# Supplementary Note: Side-chain swaps in an antibody Fv against a MoaD/ThiS family protein

## The site and the starting design

This site poses a problem of mixed charge. Acidic side chains line one part of it, a pair of arginines sits in a neighboring loop, and between and beyond them lie prolines, a leucine and a flexible glycine-rich tail. A binder has to answer both charges and still cover the nonpolar ground.

The target is a MoaD/ThiS family protein from Actinomycetota, a family of small sulfur-carrier proteins with a ubiquitin-like fold. The binder is an antibody Fv, one heavy-chain and one light-chain variable domain. Residues are numbered sequentially along each chain, not by an antibody scheme.

Target sequence: MAAQMKTGEGLVRVEFFGPFREFGHRVDLTVPSEVSFEELVSLLEERVGPGFADRAARRNTTFILDSRIVPPQALGEVRVCPGDRAAFALLVGGG

Starting design: VH: QVQLVQSGGGLVKPGGSLRLSCAASGFTFKIYIMSWIRQAPGKGLEWVSDISGTRGTAEYADFVKGRLTISRDNVKNSMYLHMNSLRVEDTAVYYCARVRGTFNVWGQGTLVTVSA VL: EIVMTQSPGTLSLSPGETATLSCRASQMVNSYYLAWYQQRRGQAPRLLIYGASSRYTDTPDRFRGSGSGTDFILTISRLEPEDFAVYYCQYDSDTTNTFGQGTKLEIK

Folding the sequences together gives this model.
């Protein structure tokens, strides 16, 4: 599979941990340009199957972007860009 | 932009039924958990129910079991609270809210009065 | 299961003063799920603070959340007239959704 993409498009690598492993270990997702968190989740559901969005919406979901945890309330300001690495995991530990 | 507009409610006798509605706009409704929260007159906030986005899995507070039912219609971007066998203690303002970690968007509230 | 207890029940202060509102959890909690809401008379609640200490969009910087474990504090500096309202803390995890009973901040 070639990594090359059309002008403006790029890959986001998304890794899955904990209960998200039911959707696989990782996926390389072609994105047209910057996408919001909502757009990312919609694209992932289309790619990995039904139930992903419901699992991602759970309160104990941790979203990691470029090695940084994004608090759930800050997700509305997220921009995921071509070349980024993201992950979905279970929140563990204290605050 | 992001908005929850509620409708329904009113005065009903004990044992009666109502359906509350919450219409969403400005966001991708189907990917969010939605919630109902209520507030009796002069009292604090009390969680009632959640419903998951695409599968419609519902959770309820213990006091609710069997009487109130949450549902959603992702085509109409709307959530509902079906209320049956109402009691005087169900008198409250009912709020719908969007869940993103916490309740970050709220509807305007709908009053339900249960009175003989 | 988890009970959130707020104190005081009512706090009477004047504009310009500093309010300190307490929220205690009945057991250790993950501060990521700890939120504070403001409810003005006749209005829906609105989110002020998430993750115990992070201000939500448009929350003025005079609102400061702090604490961890079982003890959480909302501090409101330089009180404005619009700050006289009821404040709720909430613990909202995947398994627990509970509000404190509220603190009414009223004008002296």
């Amino acid at each position: 599979m070639a990594a090359q993409m059309k002008t403006g498009e790029g890959l986001v690598r998304v890794e899955f941990f904990g209960p998200f492993r039911e959707f696989g270990h990782r996926v390389d997702l072609t994105v047209p340009s910057e996408v919001s968190f909502e757009e990312l989740v919609s694209l992932l559901e289309e790619r990995v199957g039904p139930g992903f969005a419901d699992r991602a919406a759970r309160r104990n979901t941790t979203f990691i972007l470029d090695s940084r945890i994004v608090p759930p309330q800050a997700l509305g300001e997220v921009r995921v860009c071509p070349g980024d690495r993201a992950a979905f995991a279970l929140l563990v530990g204290g605050g | 932009q992001v908005q929850l507009v509620q409708s329904g409610g009113g005065l009903v006798k004990p044992g009666g039924s109502l359906r509350l509605s919450c219409a969403a706009s400005g966001f991708t409704f189907k990917i969010y958990i939605m919630s109902w929260i209520r507030q009796a007159p002069g009292k604090g906030l009390e969680w009632v129910s959640d419903i998951s986005g695409t599968r419609g899995t519902a959770e309820y507070a213990d006091f609710v079991k069997g009487r109130l039912t949450i549902s959603r219609d992702n085509v109409k971007n709307s959530m509902y609270l079906h209320m049956n066998s109402l009691r005087v203690e169900d008198t409250a303002v009912y709020y719908c809210a969007r869940v993103r970690g916490t309740f970050n968007v709220w509807g305007q509230g709908t009053l339900v009065t249960v009175s003989a | 299961e988890i009970v959130m207890t707020q104190s005081p029940g009512t706090l009477s202060l004047s504009p310009g003063e500093t309010a300190t509102l307490s929220c205690r959890a009945s057991q250790m909690v993950n501060s990521y799920y700890l939120a504070w809401y403001q409810q003005r008379r006749g209005q829906a609640p609105r989110l002020l603070i998430y993750g115990a200490s992070s201000r939500y969009t448009d929350t003025p910087d005079r609102f400061r959340g702090s604490g961890s474990g079982t003890d959480f504090i909302l501090t409101i500096s330089r009180l404005e007239p619009e700050d006289f309202a009821v404040y709720y803390c909430q613990y909202d995890s995947d398994t627990t959704n509970t509000f404190g009973q509220g603190t009414k901040l009223e004008i002296k």

In the starting model, heavy-chain loops CDR-H1 and CDR-H2 face target Glu38 and Asp54, while heavy-chain Asp50 and light-chain Asp92 form salt bridges with target Arg59. Light-chain tyrosines cover target Leu91, Pro71 and Gln73. Structures and outcomes alike are computed, not measured, so experiments could disagree with them.

Each variant is compared with the template, the best design so far; at first, this is the starting design.

## Heavy-chain p.Arg98Lys

Arg98 lies at the start of CDR-H3 and makes only slight contact with target Glu38. In the p.Arg98Lys variant, predicted recognition of the target is far poorer, and the template stands. The model places Lys98 without confidence, so its contacts cannot be read. Because lysine keeps the positive charge, charge alone evidently does not satisfy this position.

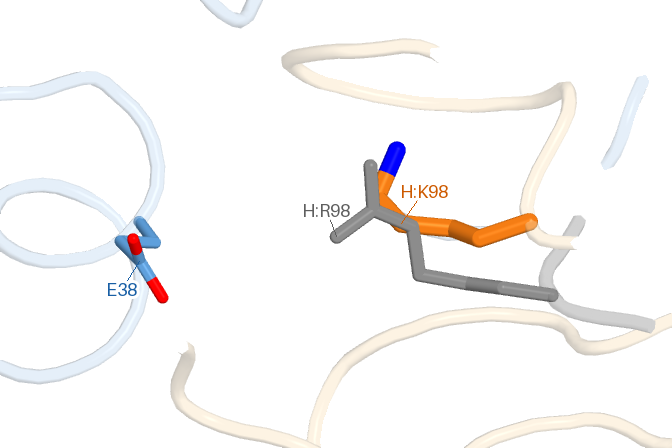
Close-up of heavy-chain p.Arg98Lys near target Glu38, with the old side chain gray, the new one orange and the target's residues blue. Dashes in these pictures mark polar contacts in a single prediction; the discussion ignores those that don't recur across predictions.

## Heavy-chain p.Arg100Lys

Arg100, in CDR-H3, forms a salt bridge with target Glu38 and lies against target Pro72. When p.Arg100Lys is introduced into the template, predicted binding is severely weakened, and the swap is dropped. Again the new side chain has no reliable placement. The charge is unchanged, and the contacts offer no explanation for the loss.

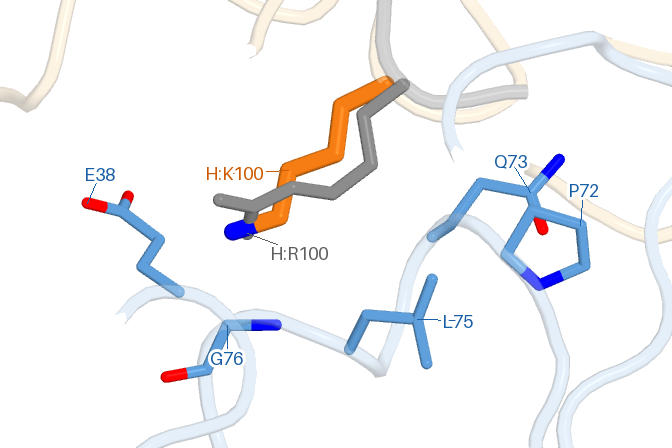
Close-up of heavy-chain p.Arg100Lys with target Glu38, Pro72, Gln73, Leu75 and Gly76.

## Light-chain p.Ser31Gly

Ser31 sits in CDR-L1 without a steady target contact. Carrying p.Ser31Gly, the binder is predicted to bind the target about as before, and the template is kept. Gly31 makes no steady contact either, though heavy-chain Thr28 now also packs against target Glu38. A residue that touches little probably has little to lose.

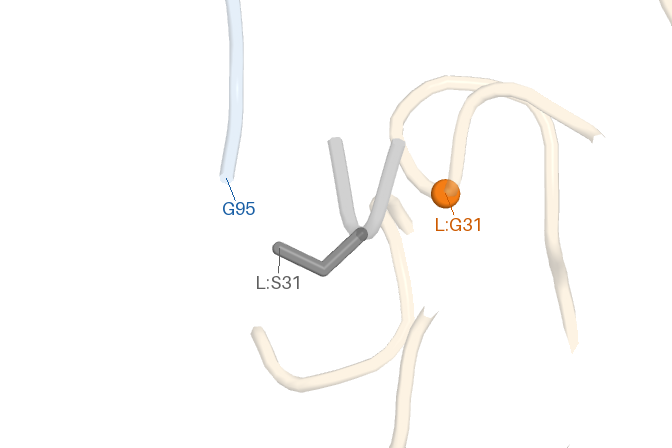
Close-up of light-chain p.Ser31Gly near target Gly95.

## Heavy-chain p.Thr28Phe

Thr28, in CDR-H1, hydrogen-bonds to target Glu38 through both its backbone and its side chain. In the p.Thr28Phe variant, predicted recognition of the target is better, and Phe28 joins the template. The backbone bond remains, while the ring replaces the side-chain bond with packing against target Glu38 and Glu39. The larger surface may help, but light-chain Asp94 also shifts, trading its salt bridge with target Arg58 for a hydrogen bond to the backbone of target Asn60.

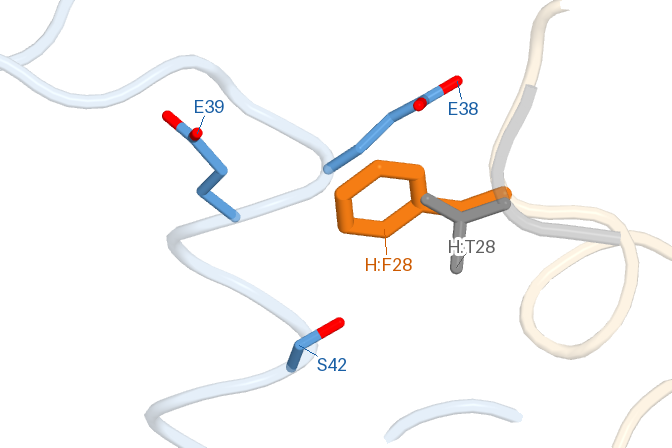
Close-up of heavy-chain p.Thr28Phe with target Glu38, Glu39 and Ser42.

## Heavy-chain p.Thr102Asn

Thr102, late in CDR-H3, hydrogen-bonds to target Gln73. When p.Thr102Asn is introduced into the template, predicted binding improves, and Asn102 is carried forward. The hydrogen bond is kept, and the side chain now packs against Gln73 as well. Asparagine's larger polar group plausibly suits this polar neighbor.

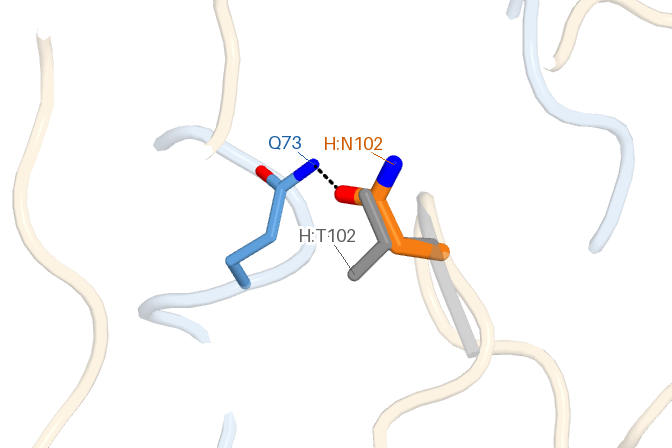
Close-up of heavy-chain p.Thr102Asn with target Gln73.

## Light-chain p.Asn30Gln

In the current template, the side chain of Asn30 in CDR-L1 hydrogen-bonds to the backbone of target Gly93. Carrying p.Asn30Gln, the binder is predicted to bind the target much as before, and the swap is not kept. Gln30 loses that bond and only grazes target Leu91. The bond to the glycine tail therefore seems to contribute little.

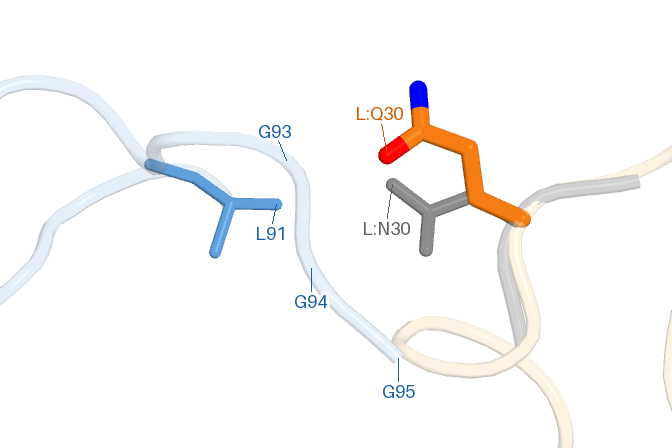
Close-up of light-chain p.Asn30Gln with target Leu91, Gly93, Gly94 and Gly95.

## Heavy-chain p.Val99Ser

Val99, in CDR-H3, packs against target Arg59. In the p.Val99Ser variant, predicted recognition of the target is far poorer, and Val99 stays. Ser99 only brushes target Ala57. Nearby, Arg100 leaves target Pro72 for the backbone of target Ala56, and Asn102 loses its bond to target Gln73. Serine is smaller and more polar, so it probably cannot replace valine's nonpolar surface.

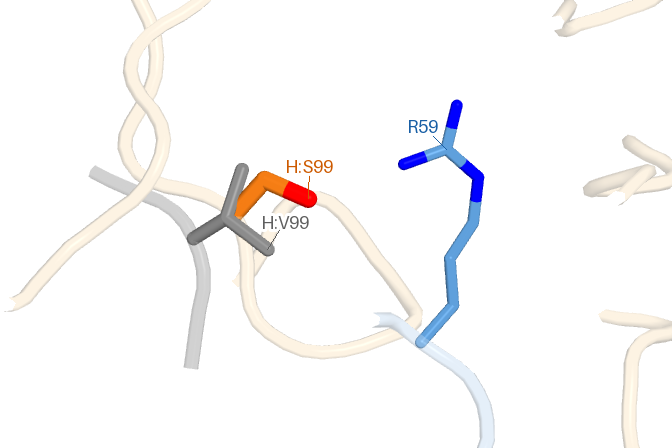
Close-up of heavy-chain p.Val99Ser with target Arg59.

## Light-chain p.Asp94Asn

Asp94, in CDR-L3, packs against target Arg58, Arg59 and Asn60, and its side chain hydrogen-bonds to the backbones of Arg59 and Asn60. When p.Asp94Asn is introduced into the template, predicted binding is severely weakened, and the swap is rejected. Only a hydrogen bond to Asn60 remains. The likely cost is the negative charge, which suits a neighborhood holding two arginines.

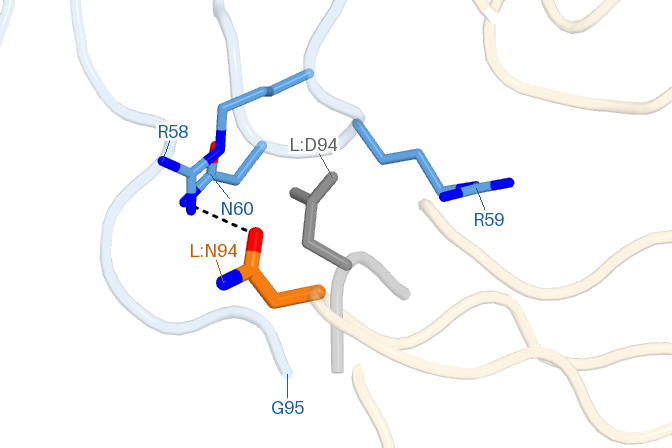
Close-up of light-chain p.Asp94Asn with target Arg58, Arg59, Asn60 and Gly95.

## Heavy-chain p.Arg100Glu

In this template, the side chain of Arg100 hydrogen-bonds to the backbone of target Pro72 and packs against that residue. Carrying p.Arg100Glu, the binder is predicted to bind the target far less readily, and Arg100 is retained. Glu100 makes only faint contact with target Pro72, Gln73, Leu75 and Gly76. A negative charge may be unwelcome here, since acidic target residues such as Glu38 are close by.

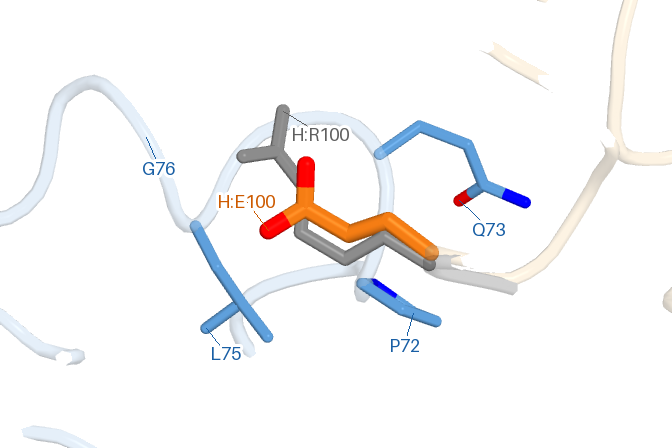
Close-up of heavy-chain p.Arg100Glu with target Pro72, Gln73, Leu75 and Gly76.

## Light-chain p.Tyr32Leu

Tyr32, in CDR-L1, packs against target Leu91. In the p.Tyr32Leu variant, predicted recognition of the target is poorer, and Tyr32 stays. Leu32 still covers Leu91 and adds target Gly93, so lost contact at this position is not the explanation. Light-chain Asp94, however, gives up its packing on target Arg59 and its bond to the backbone of target Asn60, which may account for part of the loss.

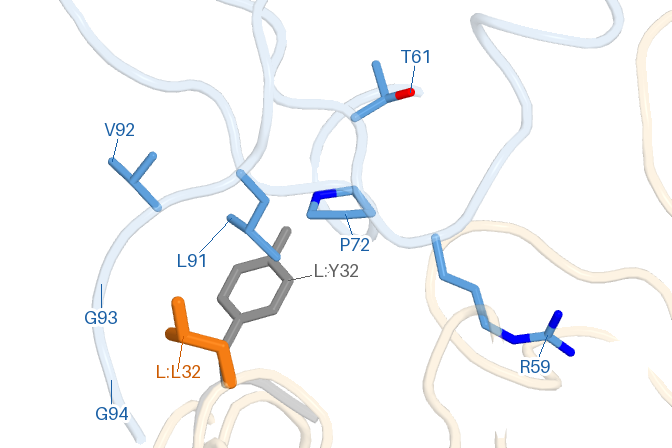
Close-up of light-chain p.Tyr32Leu with target residues including Arg59, Leu91, Gly93 and Gly94.

## Heavy-chain p.Arg100Gln

Arg100 is again the residue replaced, with its bond to the backbone of target Pro72 and its packing there. When p.Arg100Gln is introduced into the template, predicted binding improves, and Gln100 is carried forward. Yet Gln100 touches target Pro72, Gln73, Leu75 and Gly76 only lightly, just as Glu100 does, and light-chain Asp94 loses some contacts. The contacts do not explain the gain; since glutamine and glutamate are similar in size, the absence of negative charge is the likeliest difference between those two variants.

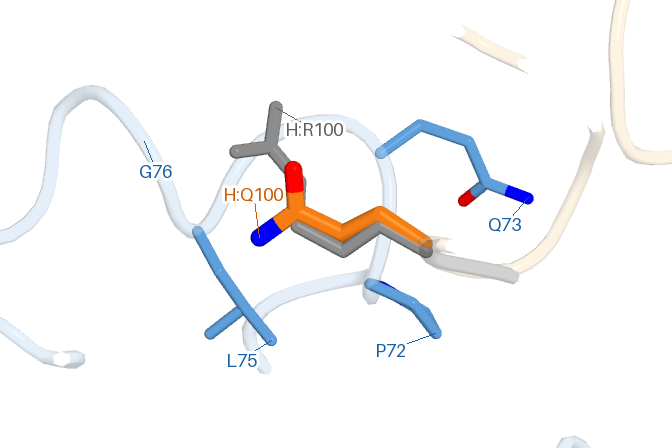
Close-up of heavy-chain p.Arg100Gln with target Pro72, Gln73, Leu75 and Gly76.

## Heavy-chain p.Phe28Thr

This swap restores the starting residue in CDR-H1, where Phe28 packs against target Glu38 and Glu39 and holds a backbone hydrogen bond to Glu38. Carrying p.Phe28Thr, the binder is predicted to bind the target about as well as before, and Phe28 remains in the template. Thr28 regains its side-chain bond to Glu38 and keeps the backbone one. Packing and hydrogen bonding thus appear nearly interchangeable in this context.

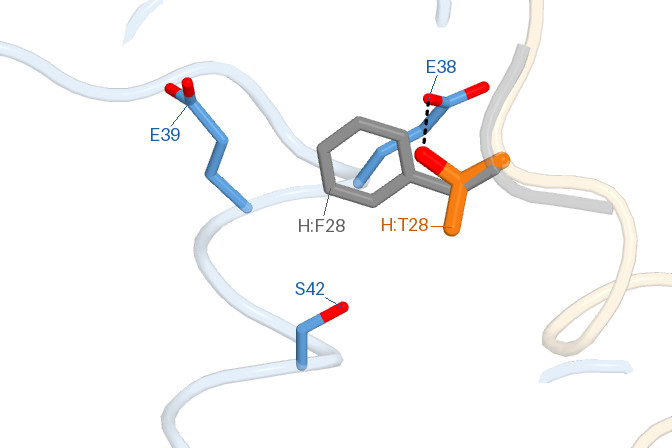
Close-up of heavy-chain p.Phe28Thr with target Glu38, Glu39 and Ser42.

## Light-chain p.Tyr33Val

Tyr33, in CDR-L1, packs against target Arg59 and Leu91. In the p.Tyr33Val variant, predicted recognition of the target is poorer, and Tyr33 stays. Val33 has no steady target contact, although light-chain Asn30 now packs against target Gly93. Valine is probably too small to replace the broad aromatic ring.

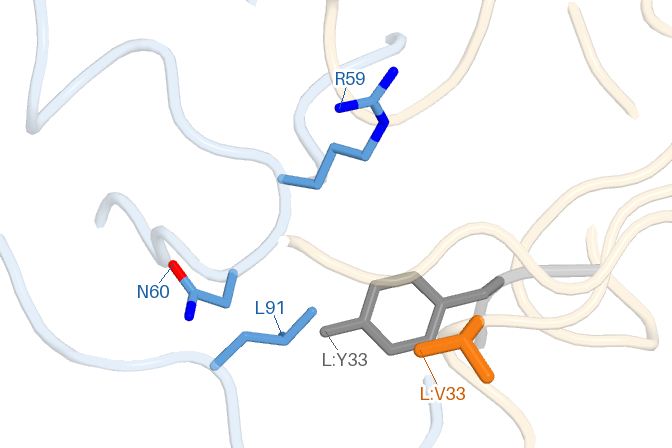
Close-up of light-chain p.Tyr33Val with target Arg59, Asn60 and Leu91.

## Light-chain p.Asn30Thr

Asn30 now makes only light contact with target Leu91 and the glycine tail. When p.Asn30Thr is introduced into the template, predicted binding is left essentially unchanged, and Asn30 is kept. Thr30 grazes target Gly94 alone. One small polar residue replaces another where contact is already thin, which fits the muted result.

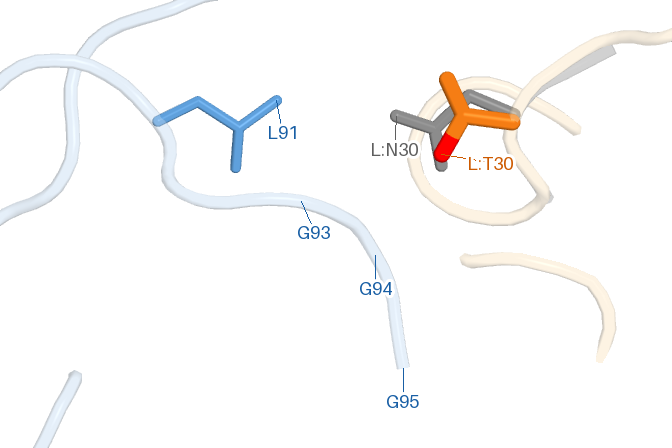
Close-up of light-chain p.Asn30Thr with target Leu91, Gly93, Gly94 and Gly95.

## Heavy-chain p.Phe103Leu

Phe103, near the end of CDR-H3, scarcely reaches target Arg59. Carrying p.Phe103Leu, the binder is predicted to bind the target about as before, and the template is unchanged. Leu103 has no steady contact. Elsewhere, heavy-chain Ser52 stops packing on target Asp54, and light-chain Asp94 exchanges contacts with Arg58 and Asn60 for others with Arg59 and the Asn60 backbone. These changes may roughly cancel.

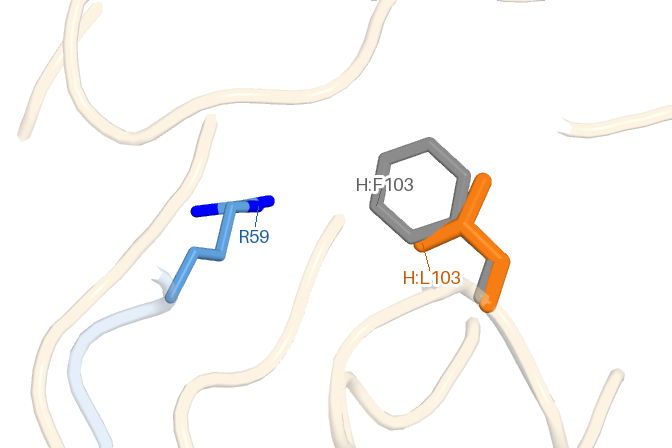
Close-up of heavy-chain p.Phe103Leu near target Arg59.

## Heavy-chain p.Tyr32Phe

Tyr32, in CDR-H1, both hydrogen-bonds to and packs against target Glu38. In the p.Tyr32Phe variant, predicted recognition of the target is essentially intact, and Tyr32 is retained. Phe32 keeps the packing but, lacking the hydroxyl, loses the hydrogen bond. The ring seems to matter more than that bond, though new contacts from heavy-chain Phe28 and light-chain Asp94 may compensate.

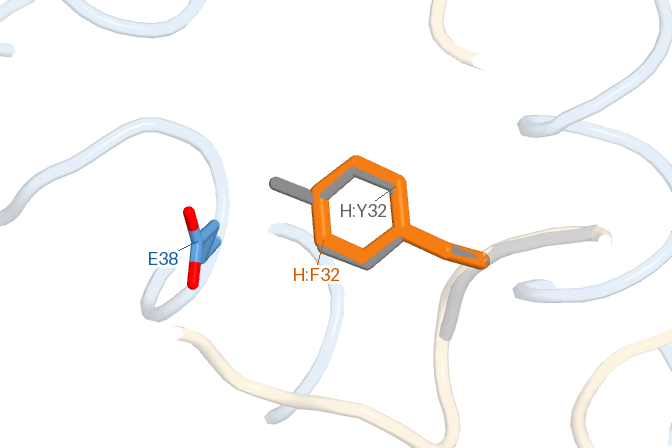
Close-up of heavy-chain p.Tyr32Phe with target Glu38.

## Heavy-chain p.Thr54Asn

Thr54, in CDR-H2, hydrogen-bonds to target Asp54 through both backbone and side chain. When p.Thr54Asn is introduced into the template, predicted binding is severely weakened, and Thr54 stays. The backbone bond survives, but the side chain now bonds to target Glu45 instead. Asparagine's bulkier side chain may fit poorly here, although the contacts alone do not account for so large a loss.

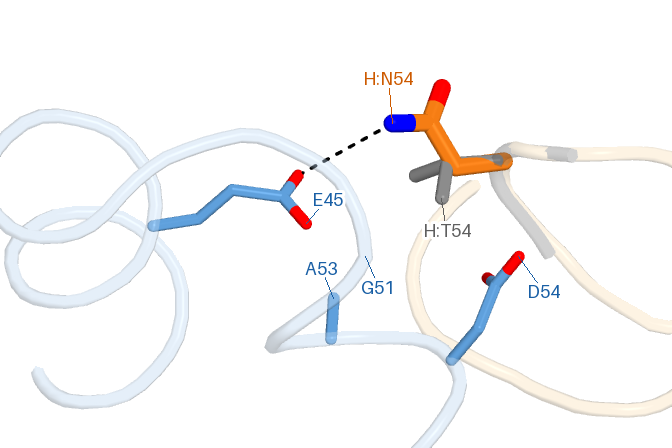
Close-up of heavy-chain p.Thr54Asn with target Glu45, Gly51, Ala53 and Asp54.

## Heavy-chain p.Asn102Gly

Asn102, in CDR-H3, hydrogen-bonds to target Gln73. Carrying p.Asn102Gly, the binder is predicted to bind the target less readily, and Asn102 stays. Gly102 has no side chain with which to reach Gln73, and no steady contact remains. Losing that polar partner is the simplest reading, though light-chain Asp94 also stops packing on target Asn60.

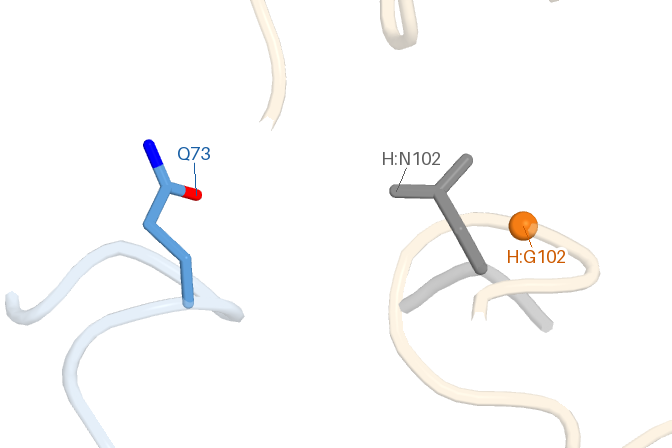
Close-up of heavy-chain p.Asn102Gly with target Gln73.

## The final design

The overall best design is the starting Fv with heavy-chain p.Thr28Phe + p.Arg100Gln + p.Thr102Asn. Its predicted binding is far better than that of the starting design, and its modelled interface is confident.

Final design: VH: QVQLVQSGGGLVKPGGSLRLSCAASGFFFKIYIMSWIRQAPGKGLEWVSDISGTRGTAEYADFVKGRLTISRDNVKNSMYLHMNSLRVEDTAVYYCARVQGNFNVWGQGTLVTVSA VL: EIVMTQSPGTLSLSPGETATLSCRASQMVNSYYLAWYQQRRGQAPRLLIYGASSRYTDTPDRFRGSGSGTDFILTISRLEPEDFAVYYCQYDSDTTNTFGQGTKLEIK

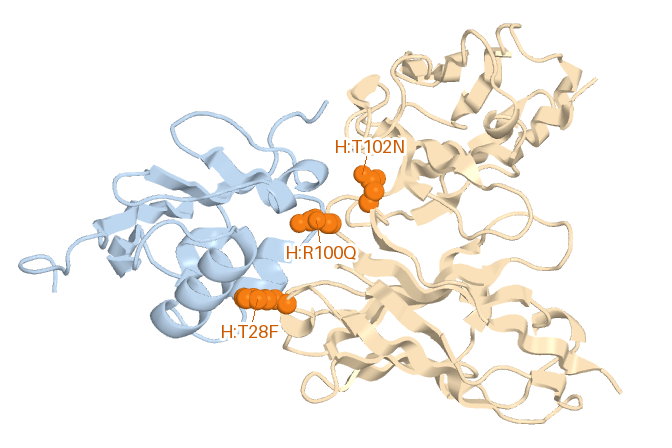
The whole final complex, with the target pale blue, the binder pale orange and the side chains that differ from the start shown as orange spheres.

## What this target wants from a binder

The predictions favor an interface that matches each patch in kind. Facing the arginine loop, light-chain position 94 calls for aspartate; removing its charge is costly. Heavy-chain Asp50 and light-chain Asp92 form salt bridges with target Arg59 and look important for the same reason, but neither is tested. Heavy-chain position 99 needs a nonpolar side chain such as valine against Arg59, not serine.

Facing the acidic helices, heavy-chain position 54 favors threonine over asparagine. Position 32 of that chain accepts tyrosine or phenylalanine, so an aromatic ring over target Glu38 suffices. Position 28 is less certain: phenylalanine helps at first, yet threonine does about as well later.

Around target Gln73, heavy-chain position 102 favors asparagine over threonine, and glycine is poorer than asparagine. At position 100, neutral glutamine is preferred to arginine, while lysine and glutamate are best avoided; the contacts do not show why. Arginine should stay at position 98, where lysine fails.

Light-chain Tyr32 and Tyr33 are worth keeping over target Leu91, since smaller aliphatic residues weaken predicted binding. Light-chain positions 30 and 31 and heavy-chain position 103 tolerate the swaps tried, so they offer freedom but, so far, no gain.